# Designing a minibinder for a PilZ domain

The target is a PilZ domain-containing protein from Desulfobacterales.

Target sequence: MEKNKRRFTRIPFKVGARIDIKDQSYTVNEIFNLSIGGCLLPVSEKLKTGIKCLVRITLSEINDNIGVWVEGEVVRSENNLTAVKFTKIDPDSLFHLQNIIRYNAPDSIAIEEEIESHPGII

Starting minibinder: MRIKVERLSRDSWAAYIEFETDYGPMVLYIEGRSREEVIARARRFLRRPFGFVSDEEFDRIEYEYED

Modelled complex:
Amino acid sequence: MEKNKRRFTRIPFKVGARIDIKDQSYTVNEIFNLSIGGCLLPVSEKLKTGIKCLVRITLSEINDNIGVWVEGEVVRSENNLTAVKFTKIDPDSLFHLQNIIRYNAPDSIAIEEEIESHPGII
Amino acid sequence: MRIKVERLSRDSWAAYIEFETDYGPMVLYIEGRSREEVIARARRFLRRPFGFVSDEEFDRIEYEYED
């Protein structure tokens, strides 16, 4: 069985999310390949590579001030999918992002190994 | 590891922690009312329950101050 060579776990996550670029906003209801460092968003519009953006993930249906706010840059936009690399995040958002991955990872053994590779967690 | 610390205004400070991801470098951004507050927040986040660095790396944190 071949092991995953990626450093960070990537998950699908069914959630309300939004990508803001200048004066435009694109809303999605699922995120693919969500990791600490980036995500893949099902946005049908083709977005220009290199554009700065803000990705918002809403974690409460009641209070949309609870969630993840992470700055990023569009790195690929094709086939109705937009790949974003994350560039800047605040501590509360990073804590929530870590928990999203922890709670929704399809392979809990891979998550534990990822945590072990950063010894400060043990 | 290097933490950049700078003063934004008389009563506002920021700390920046760069870390690597599969997609390249990323910055953790922390604000506070004092230099000591932003450093304390940064160190709390880097300590074991939140786990971005080993104990050895934690003890070797370097601070770059922007006056």

Every structure and binding outcome here is a prediction, and nothing was measured.

## 1. Positions 21 and 26

Problem: What do Thr21Ser and Met26Ile, in the binder's second and third strands, do?

Solution: The variant is a poorer predicted binder than the start. Ser21 keeps the target's Phe8 but loses Gly37, while Ile26 keeps target Phe86 and Thr87 but loses Ile89. Both side chains are shorter or smaller, which probably thins the packing.

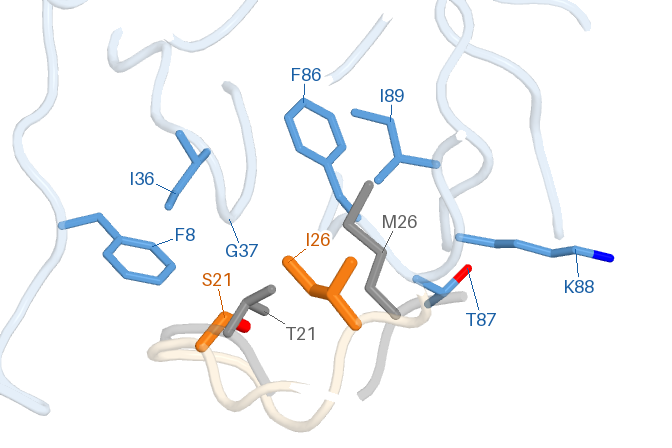
Thr21Ser and Met26Ile near target Phe8, Gly37 and Ile89, with old side chains gray, new ones orange and target residues blue. In every panel, a dashed line is a polar contact in that particular model; the text follows the consensus of the predictions, so the two can differ.

## 2. Positions 45 and 49

Problem: How do Phe45Asn and Pro49Asn, in the first helix, fare?

Solution: The variant outperforms the start in silico and becomes the running best. The pose shifts. Asn45 keeps target Pro91 but gives up Leu94, and binder Phe50 leaves target Phe95. Where Pro49 had no steady contact, Asn49 hydrogen-bonds through its backbone to target Gln98. Removing a rigid proline may permit this fit, though neither substitution is tested alone.

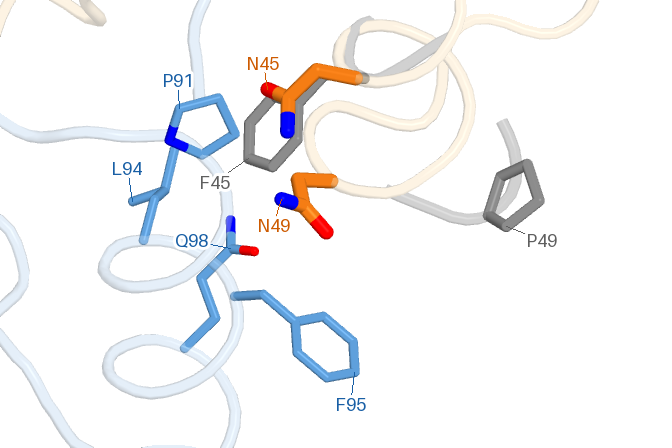
Phe45Asn and Pro49Asn near target Pro91, Leu94 and Gln98, with the old binder overlaid on the new pose.

## 3. Positions 17 and 36

Problem: What follows from Ile17Val in the second strand and Glu36Arg in the first helix?

Solution: This is a predicted gain, and both substitutions join the running best. Val17 only grazes target Ile121, and position 36 makes no lasting contact before or after. Elsewhere, binder Phe19 gains target Gly120, while binder Glu20 forms a backbone hydrogen bond with Gly120 and rests against target Ile122. The benefit seems indirect, through better engagement of the target's C-terminal tail.

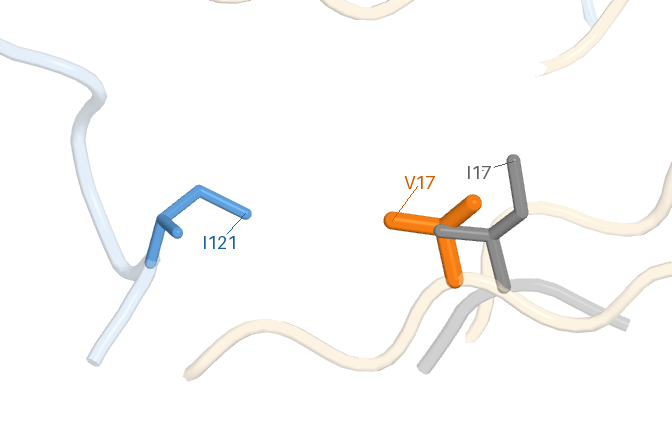
Ile17Val beside target Ile121.

## 4. Positions 43 and 52

Problem: What about Arg43Gln in the first helix and Phe52Ala in the following loop?

Solution: The variant scores far below the running best. Phe52 lay against target His118 and Ile121, which alanine does not reach, and binder Phe50 loses its backbone hydrogen bond to His118. Position 43 stays off the interface, so the missing ring is the likelier cause.

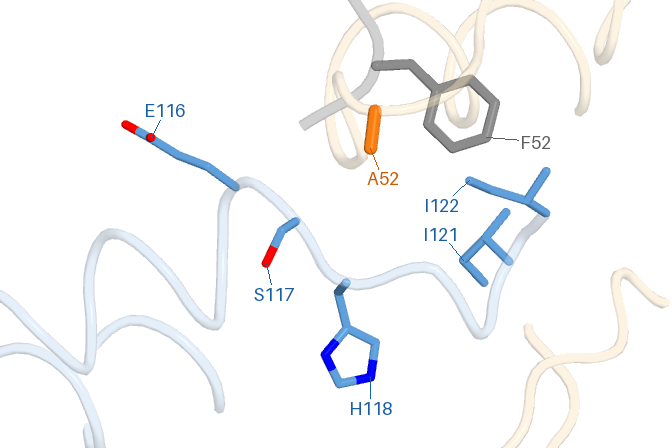
Phe52Ala near target His118 and Ile121.

## 5. Positions 8 and 30

Problem: How does the binder respond to Leu8Val and Ile30Val, in its first and third strands?

Solution: It underperforms the running best in silico. Val30 still meets target Pro91, and position 8 remains uninvolved. Farther away, binder Val27 gains target Lys88, but binder Asp22 loses its salt bridge to target Arg10 and binder Tyr23 leaves target Lys85. The local contacts do not explain the result.

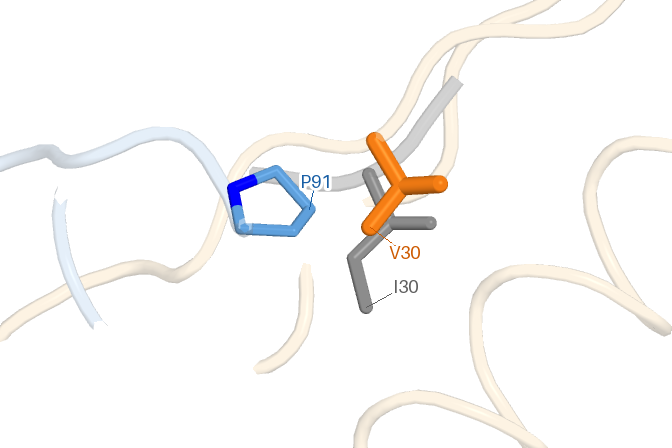
Ile30Val beside target Pro91.

## 6. Positions 19 and 48

Problem: What happens with Phe19Tyr in the second strand and Arg48Met in the first helix?

Solution: The predicted loss is large. Phe19 nestled against target Phe8, Ile36 and Gly120, whereas Tyr19 merely brushes target Ile89 and Leu94. Its hydroxyl may suit that nonpolar site poorly. Met48 also drops the contact Arg48 made with target Phe95, so either substitution could be responsible.

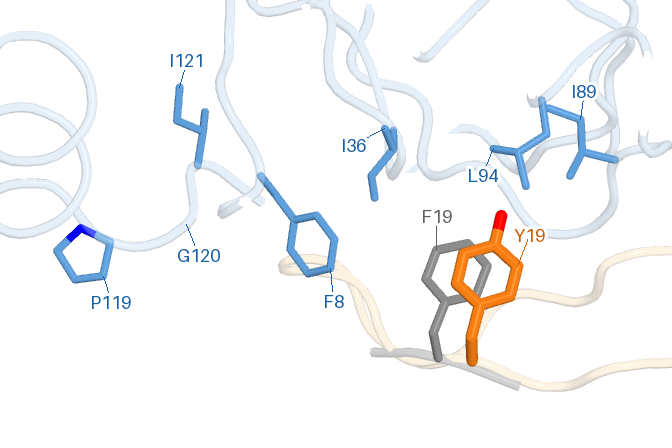
Phe19Tyr among target Phe8, Ile36, Ile89, Leu94 and Gly120.

## 7. Positions 33 and 49

Problem: Where do Arg33Lys, in a loop, and Asn49Ile leave the binder?

Solution: It scores about level with the running best, which is retained. Position 33 stays clear of the target. Ile49 gives up asparagine's side-chain hydrogen bond to target Gln98, keeps the backbone bond and the contact with target Leu94, and adds Pro91 and Phe95. Nonpolar packing apparently can replace the polar contact.

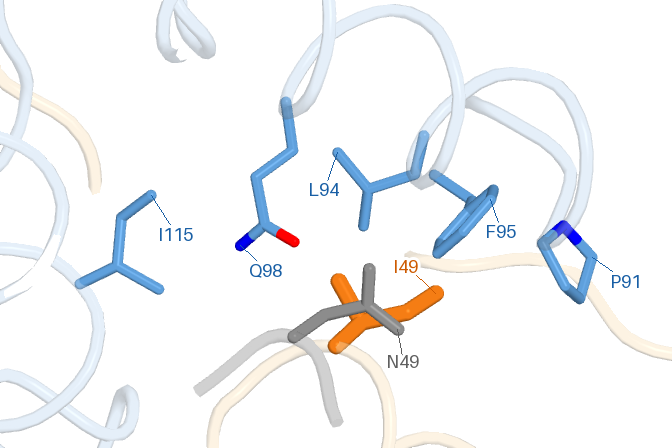
Asn49Ile near target Pro91, Leu94, Phe95 and Gln98.

## 8. Positions 18 and 50

Problem: What comes of Glu18Leu in the second strand and Phe50Tyr in the first helix?

Solution: The variant is a far poorer predicted binder, with no reliable placement on the target. Glu18 had only skimmed target Ile121, but Phe50 sat among target Leu94, His118, Pro119 and Ile121. An added hydroxyl might be hard to bury there, although no dependable structure supports this.

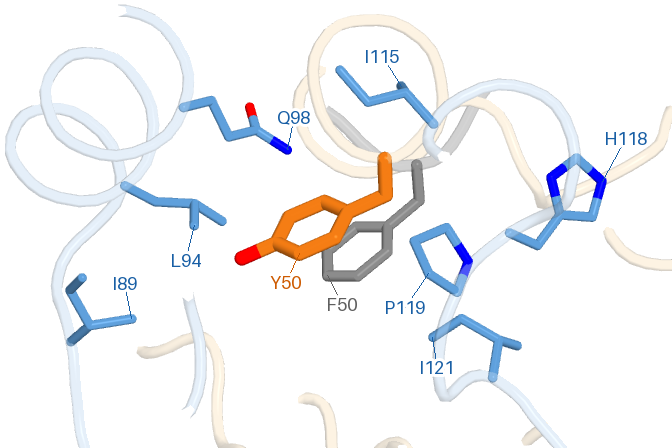
Phe50Tyr near target Leu94, His118, Pro119 and Ile121, with the variant overlaid on the earlier pose.

## 9. Positions 17 and 57

Problem: How do Val17Thr and, in the second helix, Glu57Lys compare?

Solution: They fall far below the running best in silico. Thr17 loses a faint touch on target Ile121. Glu57 hydrogen-bonded to target His118, but Lys57 makes no steady contact. The pose shifts, and binder Phe50 also loses its bond to His118. A carboxylate plausibly partners histidine better than a positive amine does.

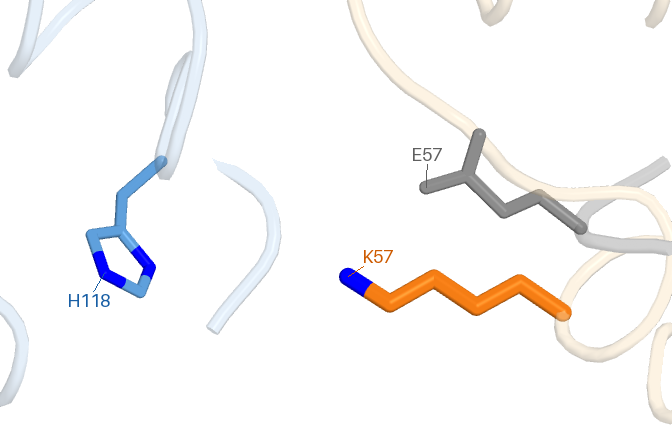
Glu57Lys beside target His118.

## 10. Positions 19 and 57

Problem: What is the effect of Phe19Asn with Glu57Ala?

Solution: A large predicted loss results. Asn19 hydrogen-bonds to the backbone of target Pro119 but abandons Phe8, Ile36 and Gly120. Ala57 lets go of target His118, and the binder's Phe50 and Phe52 lose tail contacts too. The new bond seems poor compensation for this lost packing.

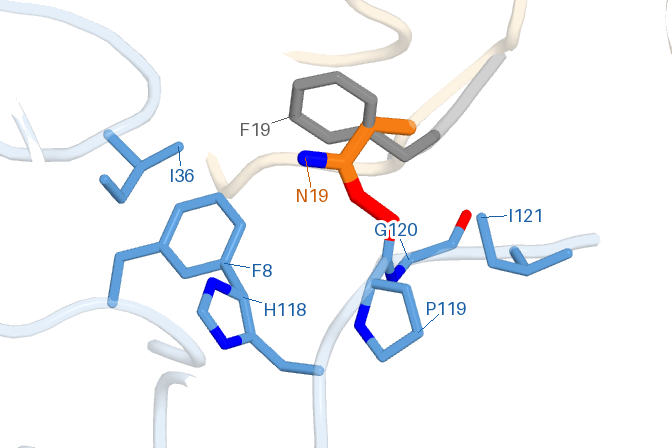
Phe19Asn near target Phe8, Ile36, Pro119 and Gly120.

## 11. Positions 21 and 22

Problem: What do Thr21Phe and Asp22Glu do where the second strand enters a loop?

Solution: The variant scores far below the running best. Glu22 keeps the salt bridge to target Arg10 and adds one to Arg7. Phe21 keeps target Phe8 but trades Gly37 for Ile36. Meanwhile, binder Phe19, Glu20 and Tyr23 lose target Gly120, Ile122 and Gly37, respectively. The larger side chains may displace their neighbors.

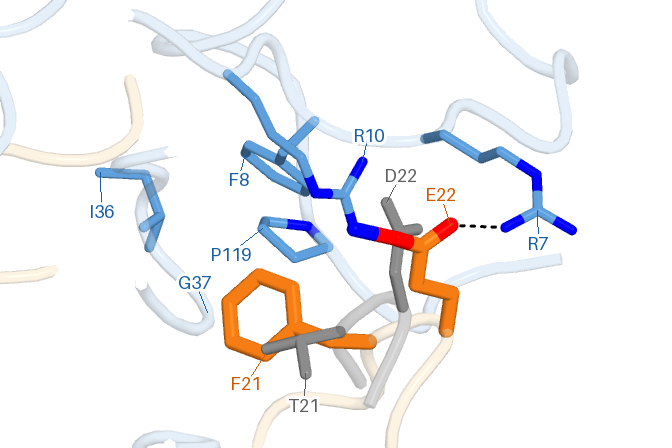
Thr21Phe and Asp22Glu near target Arg7, Phe8, Arg10, Ile36 and Gly37.

## 12. Positions 29 and 57

Problem: How does Tyr29Phe, in the third strand, fare alongside Glu57Asn?

Solution: The pair gives a poorer predicted binder. Phe29 preserves tyrosine's packing on target Lys88 and its backbone bond with Ile89. Asn57, however, releases target His118, as does binder Phe52, and binder Glu20 leaves the tail. This pattern points toward position 57.

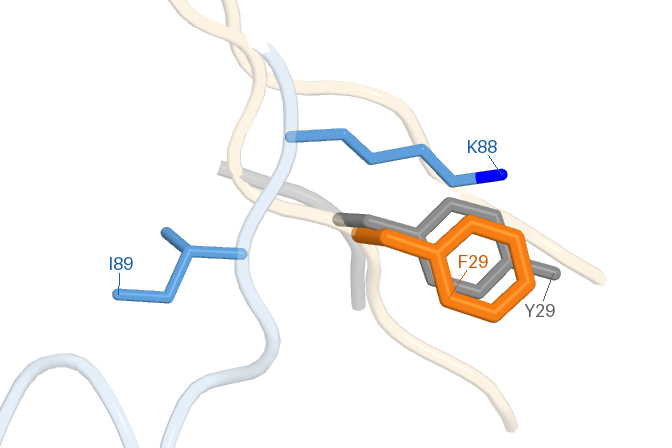
Tyr29Phe beside target Lys88 and Ile89.

## 13. Positions 28 and 57

Problem: What if Glu57Asn comes with Leu28Lys, also in the third strand?

Solution: The variant underperforms by a wide margin in silico and has no trustworthy pose. Leu28 covered target Ile89, Asp90, Pro91 and Leu94, a mostly nonpolar patch. Since Glu57Asn accompanied a milder loss in the previous variant, burying lysine's charge probably adds to the damage.

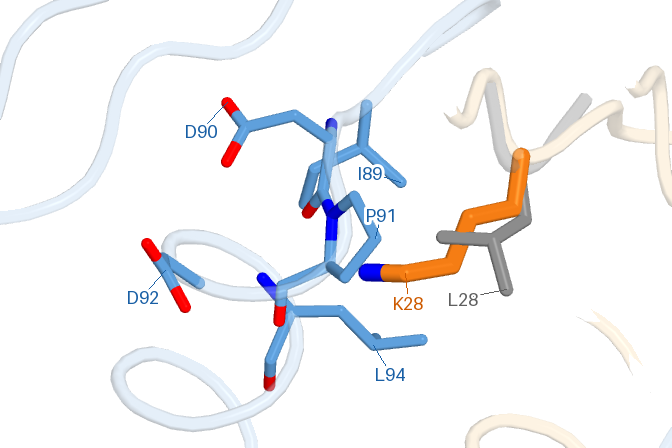
Leu28Lys near target Ile89, Pro91 and Leu94, with the variant overlaid on the earlier pose.

## 14. Positions 45 and 49

Problem: What happens when Asn45Phe and Asn49Pro restore the starting residues?

Solution: This is a predicted loss. Phe45 still touches target Pro91, but Pro49 loses Leu94 and the hydrogen bonds to Gln98. The pose shifts, with binder Phe19 and Glu20 losing target Gly120 and binder Phe50 losing Leu94. Proline's constrained backbone may obstruct a fit that asparagine and isoleucine both allow.

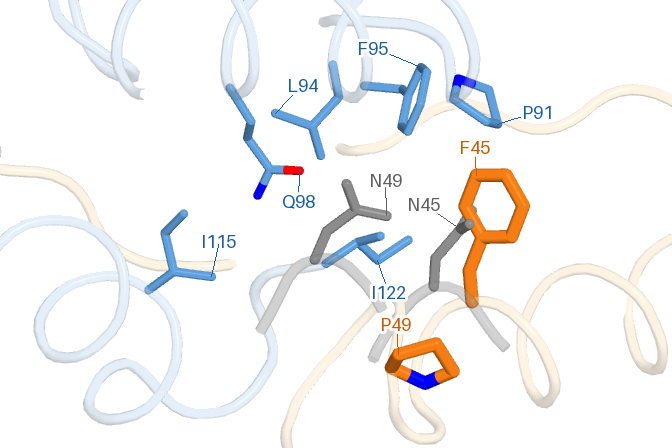
Asn45Phe and Asn49Pro near target Pro91, Leu94 and Gln98.

## 15. Positions 26 and 50

Problem: How do Met26Phe and Phe50Asn perform?

Solution: They make a far poorer predicted binder, with no convincing pose. Flexible Met26 had fitted along target Phe86, Thr87 and Ile89, where a rigid ring may not. Asn50 also removes the ring between target Leu94 and the tail, so the effects cannot be separated.

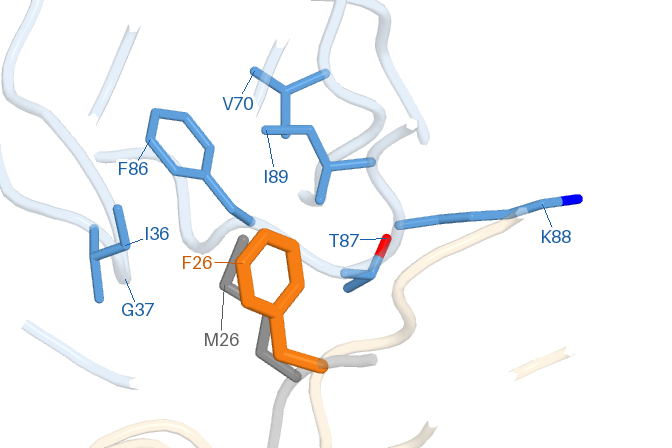
Met26Phe near target Phe86, Thr87 and Ile89.

## 16. Positions 30 and 50

Problem: And if Phe50Asn is paired with Ile30Leu?

Solution: The variant scores below the running best. Leu30 keeps target Pro91, but Asn50 leaves phenylalanine's site and only grazes target Gln98 and Ile115. Binder Phe52 picks up target Leu94, while binder Met1, Phe19 and Glu20 lose tail contacts. The milder loss suggests that Met26Phe contributed in the previous variant.

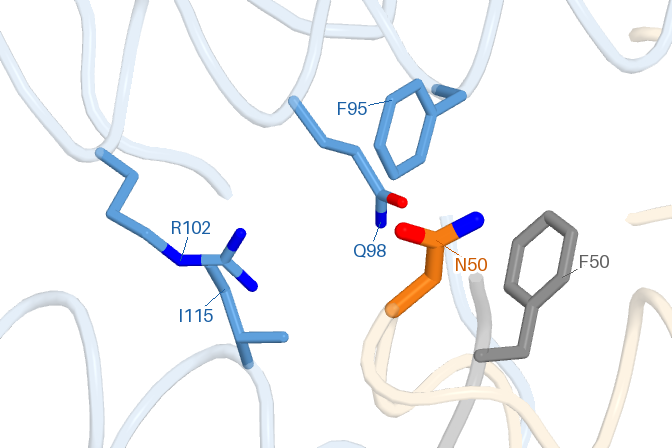
Phe50Asn near target Gln98 and Ile115, with the old binder overlaid on the new pose.

## 17. Positions 28 and 50

Problem: What results from Leu28Phe with Phe50Gln?

Solution: There is a large predicted loss. Phe28 retains only target Pro91 from leucine's patch, and Gln50 finds no steady partner. Binder Asn49 loses its backbone bond to target Gln98, and binder Phe52 leaves target His118. Poor shape at 28 and added polarity at 50 may both contribute.

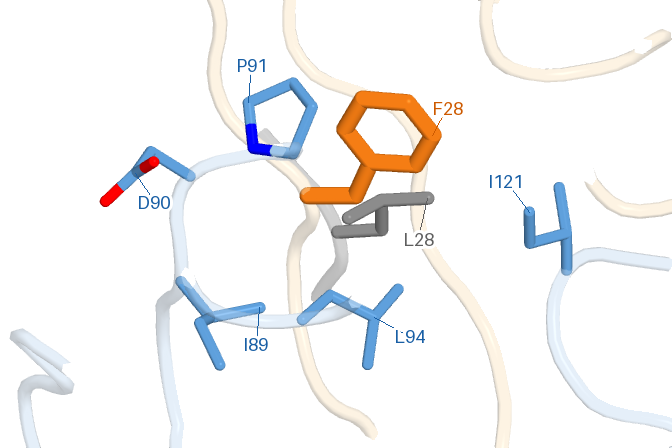
Leu28Phe near target Ile89, Asp90, Pro91 and Leu94.

## What the predictions favor

The overall best is variant 3, carrying Ile17Val, Glu36Arg, Phe45Asn and Pro49Asn. It is a far better predicted binder than the start, and its interface is modelled with confidence.

Final sequence: MRIKVERLSRDSWAAYVEFETDYGPMVLYIEGRSRREVIARARRNLRRNFGFVSDEEFDRIEYEYED

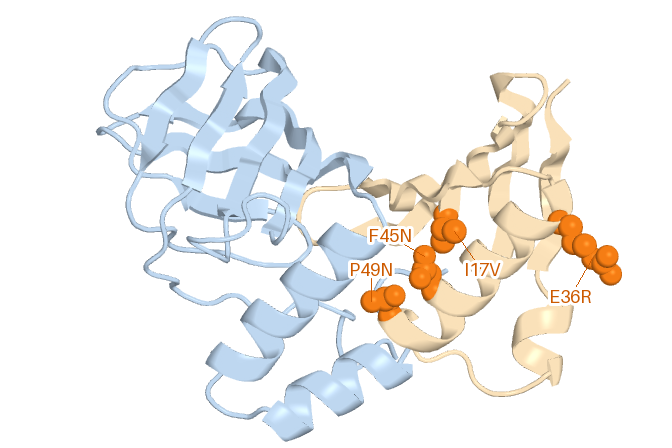
The final complex, with the target pale blue, the binder pale orange and side chains that differ from the start as orange spheres.

Because substitutions came in pairs, preferences at single positions are inferences. The predictions favor a binder strand whose Val27 and Tyr29 backbones pair with target Thr87 and Ile89. Alongside, flexible Met26 and aliphatic Leu28 cover the target's nonpolar surface. Compact Thr21 suits target Phe8 and Gly37, and acidic Asp22 complements target Arg10.

They also favor holding the target's tail, from His118 to Ile122, with the binder's Phe19, Phe50 and Phe52 rings, the Glu20 backbone and the Glu57 carboxylate. Binder position 49 accepts asparagine or isoleucine, both of which keep a backbone bond to target Gln98.

In the binder, the predictions argue against polar groups at 19 or 50, even tyrosine's hydroxyl, and against lysine at 28, rings at 21, 26 or 28, proline at 49, alanine at 52 and loss of the acid at 57.